User: Which surface does this 88-residue minibinder cover on its target, a response regulatory domain-containing protein?

Target: MASSFRPRPVDNKPIVLVIEDEPVLRIDIVDMLEDDGFGVVEATSVENAIAILETRLDIRIVYMDLDMPRGVDGVKIAAAIRDRWPPIEIVLTASRVDGARIQLPVRAKFFAKPIDPIQVISAVRTFAENP

Starting binder: SIEEERREIRRQLKKLKDAVEDLNEKLKGGPNKELLAQLEIVKKIVERKLKRLAENKDVENKEFYQKIKKQLEELKKELEKAIEKAKQ

Model: It covers a target helix that runs from hydrophobic V24 and I27 to an acidic stripe of D28, D31 and D35, along with F5 on a nearby loop. The binder's second helix supplies most contacts, flanked by its first. All structures and effects here are computational predictions, judged at the interface rather than measured.

User: The first step is K15→R + V46→A + K49→R. In helix 1, K15 pairs with target E42. In helix 2, V46 has no steady contact, while K49 meets target F5 and D31. These swaps would impair recognition. True?

Model: Not true; predicted recognition improves. R15 lies against target I27 and pairs with E34, while R49 forms salt bridges to target D31 and D35. Arginine's broad charged group may span neighbouring acids better than lysine's. This design becomes the reference, the one later swaps build on.

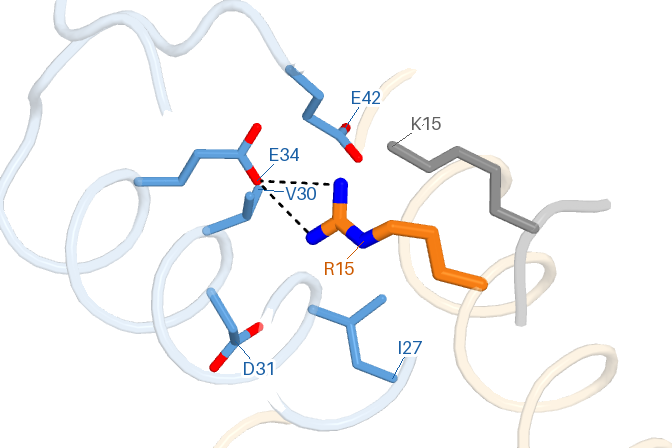
K15→R, with the old side chain gray, the new one orange, and target residues including I27, E34 and E42 blue. Here and below, any dashes link polar atoms that lie close in one sampled model; a bond that most other predictions lack is treated as absent in the text.

User: Suppose R15→K + R49→K were introduced, undoing the arginines at target I27, E34, D31 and D35. What would happen to binding?

Model: It is predicted to weaken. The lysines resume their earlier contacts. Since A46 remains, the arginines appear useful as a pair, and both stay.

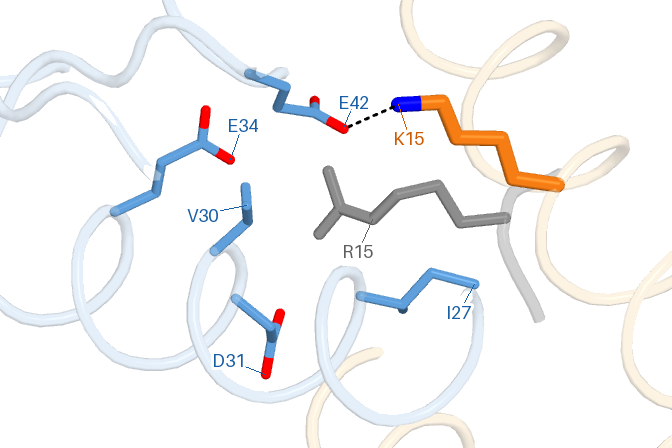
R15→K beside target I27, E34 and E42.

User: Binder E4 has no steady partner, while R52 pairs with target D35. In the model, does E4→P + R52→D tighten or loosen the complex?

Model: It loosens the modelled complex. D52 rests against target F5, without the salt bridge. An acid probably suits this acidic region poorly, and proline may also disturb helix 1.

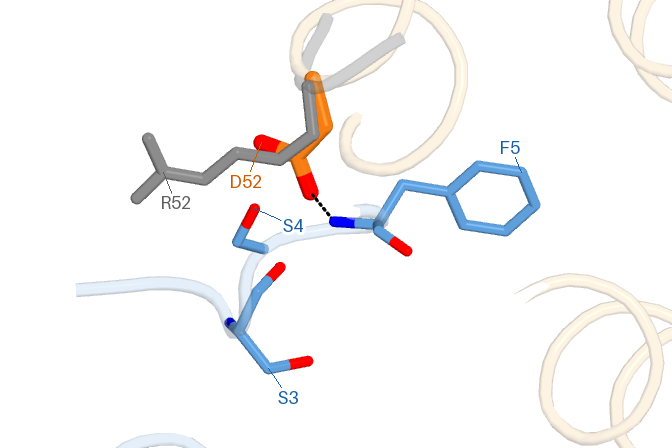
R52→D near target S3, S4 and F5, with the old binder laid onto the new pose.

User: Does R11→E + I45→M + R48→Q weaken or strengthen the grip? R11 pairs with target E34, I45 sits against target I27, D28 and D31, and R48 meets target D31 and D35.

Model: It greatly weakens the predicted grip. No reliable bound arrangement emerges, so there are no contacts to interpret. Losing two positive charges beside target acids is a plausible cause.

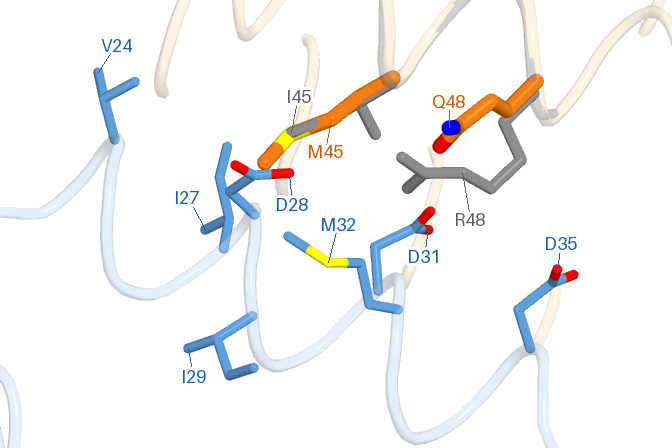
I45→M + R48→Q laid onto the earlier pose, near target I27, D28, D31 and D35.

User: E4→Q + R52→M replaces the unengaged E4 and the arginine paired with target D35. Is this a stronger binder than the reference?

Model: No, it is predicted to be far weaker, with no dependable placement on the target. Methionine cannot form a salt bridge, which may contribute.

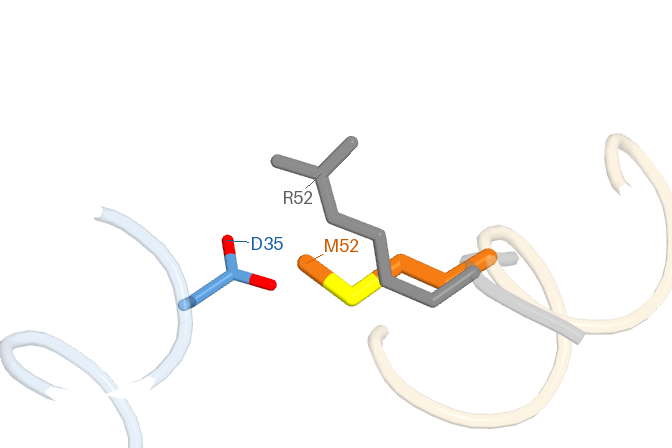
R52→M laid onto the earlier pose, beside target D35.

User: Imagine a version differing only by R15→K + R52→M, replacing the arginines at target I27 and E34 and at D35. How would its affinity compare?

Model: Its computed affinity is far lower than the reference's. K15 pairs with target E42, and M52 lies against target F5 and R6. Those contacts apparently cannot replace what the arginines provide.

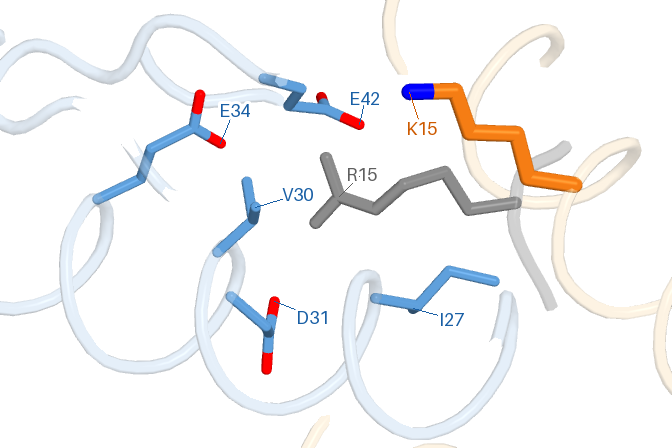
R15→K among target I27, D31, E34 and E42.

User: R11 pairs with target E34, I41 touches target V24 and D28, and I45 covers target I27, D28 and D31. R11→K + I41→E + I45→V would impair recognition. True?

Model: True, predicted recognition is severely impaired, and the binder finds no convincing position. E41 might repel target D28, and the shorter V45 might leave a gap, but neither effect is isolated.

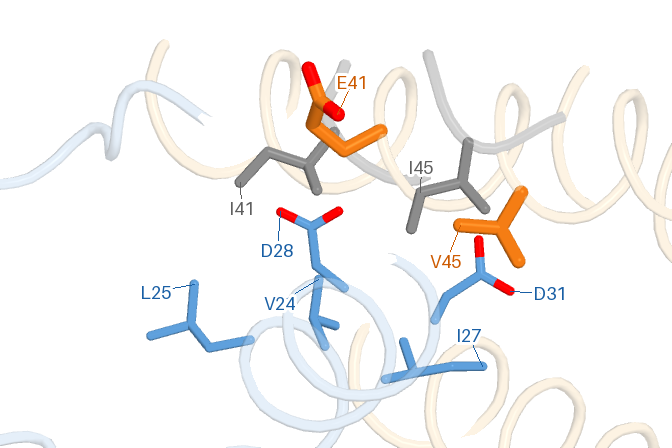
I41→E + I45→V near target V24, I27, D28 and D31.

User: Suppose E4→T + R15→M + Q38→A were introduced. E4 has no steady partner, R15 meets target I27 and E34, and Q38, in helix 2, hydrogen-bonds to target E22 and touches V24. What happens?

Model: Binding is expected to weaken. M15 lies against target P23 and I27, while T4 and A38 make no lasting contact. The lost salt bridge and vacated patch could both matter.

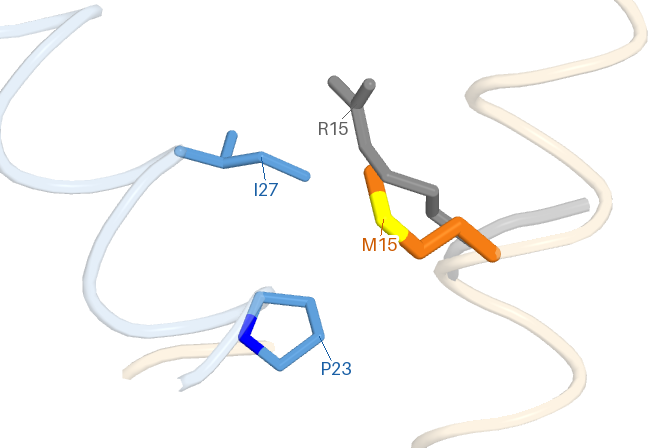
R15→M near target P23 and I27, with the old binder laid onto the new pose.

User: R11 pairs with target E34, and R49 with target D31 and D35. Does R11→H + R49→Q tighten or loosen the complex?

Model: It loosens the modelled complex considerably. The binder shifts, H11 hydrogen-bonds to target E42, and Q49 disengages. Largely neutral side chains seem poor substitutes for these charge pairs.

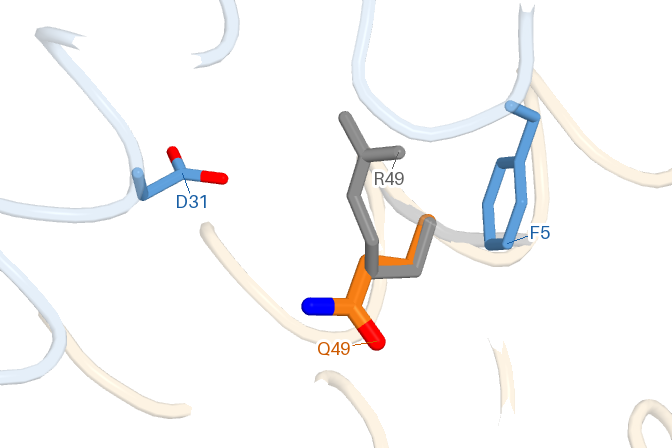
R49→Q near target F5 and D31, with the old binder laid onto the new pose.

User: Does R11→Y + R52→N, replacing partners of target E34 and D35, weaken or strengthen the grip?

Model: It weakens the predicted grip. Y11 finds no steady partner. N52 touches target R6 and hydrogen-bonds to D35 and the S4 backbone, which probably falls short of repaying the lost salt bridges.

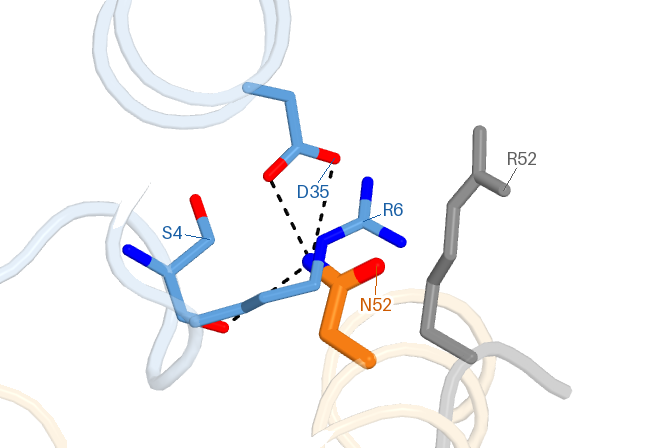
R52→N beside target S4, R6 and D35.

User: Binder R7 makes no lasting contact, while R48 pairs with target D31 and touches D35. Is the R7→K + R48→G variant stronger than the reference?

Model: No, it is much weaker in the model. Neither new residue engages the target. Glycine removes the charged side chain and may destabilise helix 2, making it the likelier cause.

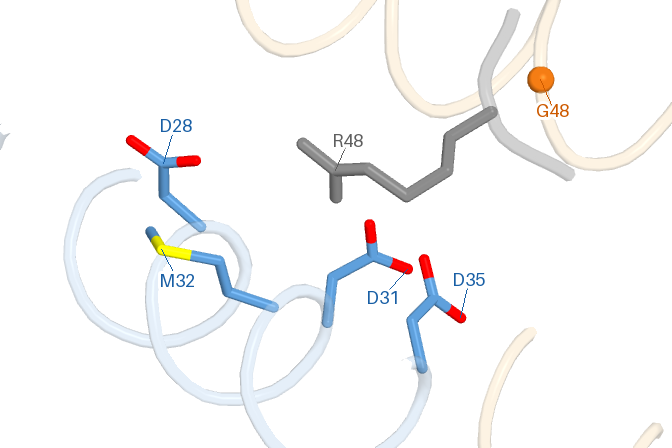
R48→G facing target D28, D31, M32 and D35.

User: Imagine only K26→L + R48→A, changing an unengaged helix 1 lysine and that same arginine at target D31 and D35. How would affinity compare?

Model: Predicted affinity is far lower, and no trustworthy complex emerges. Alanine favours helices, so the two steps together point toward the missing arginine rather than glycine's flexibility alone.

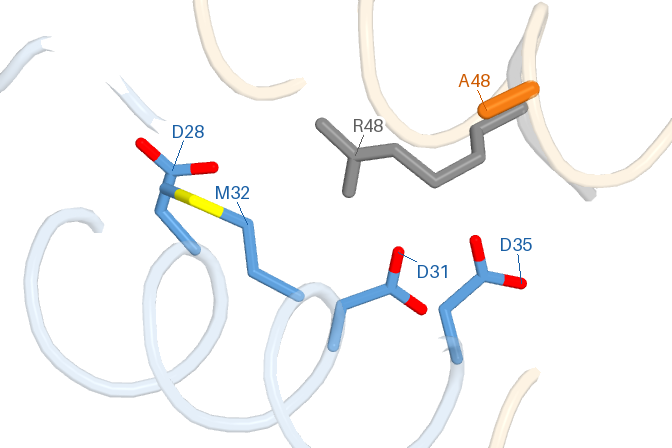
R48→A laid onto the earlier pose, near target D28, D31 and D35.

User: In helix 1, A19 only grazes target I27, and K26 has no steady partner. A19→I + K26→N would impair recognition. True?

Model: Not true; predicted recognition stays about level. I19 settles against target I27, but binder R48 and R49 lose target D35 as the pose shifts. Gain and loss may cancel, and the reference stays.

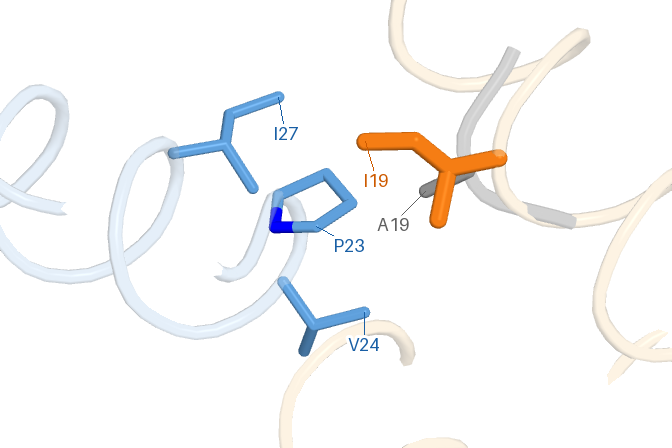
A19→I beside target P23, V24 and I27.

User: Suppose I41→T + R49→Q were introduced, where I41 touches target V24 and D28, and R49 bridges target D31 and D35. What happens to binding?

Model: It is predicted to weaken. T41 only brushes target D28, and Q49 again disengages. Reduced hydrophobic coverage and lost charge could each contribute.

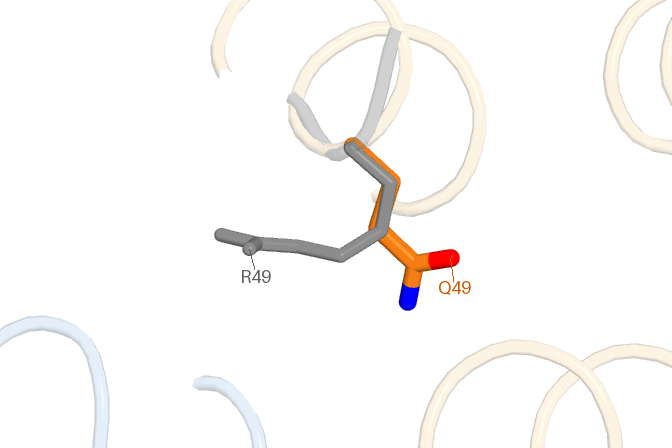
R49→Q with the old binder laid onto the new pose and no target residue close enough to draw.

User: Binder L23, in helix 1, touches target V24, and I41 touches target V24 and D28. Does L23→M + I41→H tighten or loosen the complex?

Model: It loosens the modelled complex sharply. M23 keeps target V24, but H41 leaves it and hydrogen-bonds to target D28. Binder Q38 also loses its contacts. A polar ring may fit this hydrophobic patch badly.

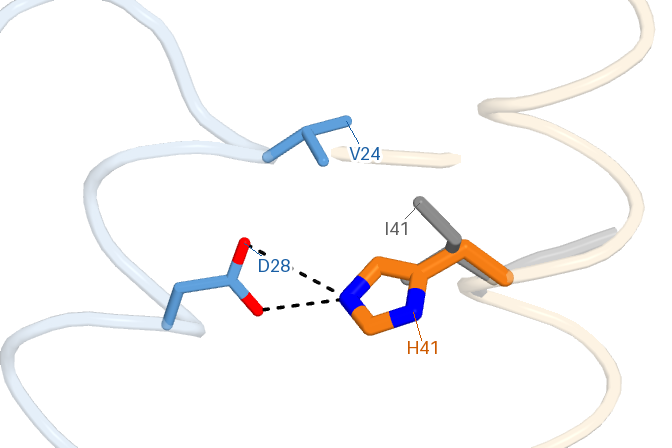
I41→H near target V24 and D28, with the old binder laid onto the new pose.

User: Does D22→R + Q38→L weaken or strengthen the grip? D22, in helix 1, has no steady contact, while Q38 hydrogen-bonds to target E22 and touches V24.

Model: It strengthens the predicted grip. L38 nestles against target E22, V24 and L25, while R22 just skims target P23. Wider hydrophobic coverage plausibly outweighs the lost hydrogen bond, though removing an acid near target E22 may also help. Both swaps enter the reference.

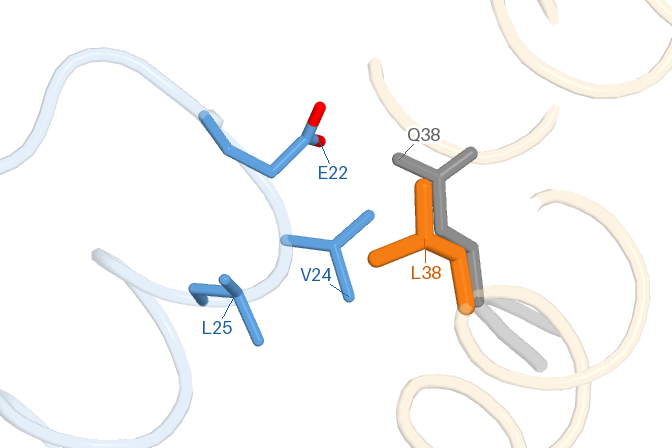
Q38→L beside target E22, V24 and L25.

User: Binder E8, in helix 1, currently has no steady partner, and L38 covers target E22, V24 and L25. Is the E8→M + L38→Q variant stronger than the new reference?

Model: No, it is predicted to be weaker. M8 touches target E34, and Q38 regains its hydrogen bond but misses target L25. With R22 still present, this supports leucine's value, although the second swap clouds the comparison.

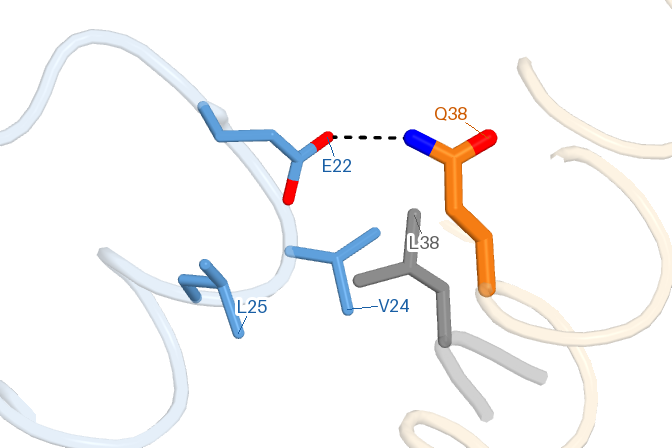
L38→Q beside target E22, V24 and L25.

User: Imagine only R48→V + R52→S. R48 now bridges target D28 and D31, while R52 pairs with target D35 near the like-charged R8. How would affinity compare?

Model: Computed affinity is far lower, with no credible bound arrangement. Short, uncharged side chains presumably leave the acidic stripe without enough partners.

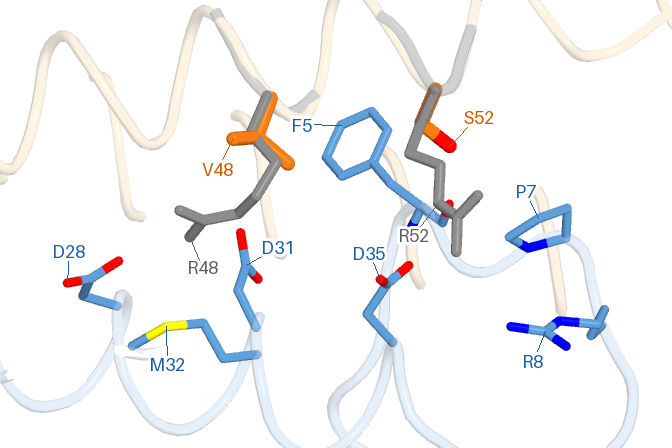
R48→V + R52→S laid onto the earlier pose, near target R8, D28, D31 and D35.

User: Which design is best overall?

Model: The one carrying K15→R + D22→R + Q38→L + V46→A + K49→R. It has a confidently modelled interface and is predicted to bind far better than the start.

Final binder: SIEEERREIRRQLKRLKDAVERLNEKLKGGPNKELLALLEIVKKIAERRLKRLAENKDVENKEFYQKIKKQLEELKKELEKAIEKAKQ

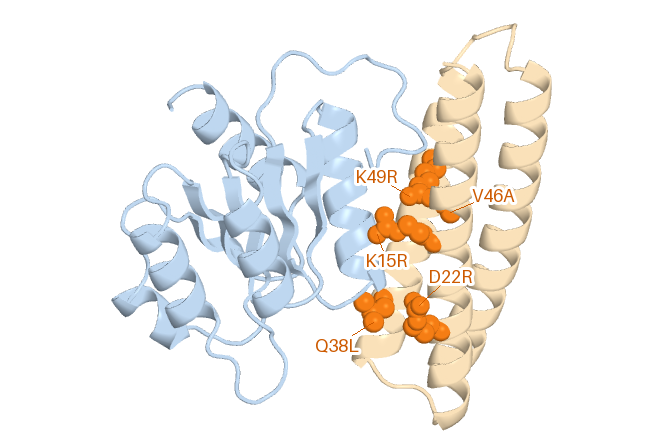
The final complex, with the target pale blue, the binder pale orange, and side chains that differ from the start as orange spheres.

User: What does this target want from a binder?

Model: The predictions favour a helix that is hydrophobic at one end and positive at the other. Binder L38, I41, V42 and I45 cover the patch around target V24, L25 and I27, while R48, R49 and R52 pair with target D28, D31 and D35. Alongside, binder R15 reaches target I27 and E42, L23 touches target V24, and I9, I68 and L72 surround target F5.

They disfavour polar residues at binder position 41 and stripping charge from 48, 49 or 52, even when new hydrogen bonds appear. Extra bulk at 19 brings no evident gain. Because swaps always come in groups, each position's role is an inference, but the favoured pattern is aliphatic side chains over the hydrophobic patch and arginines along the acids.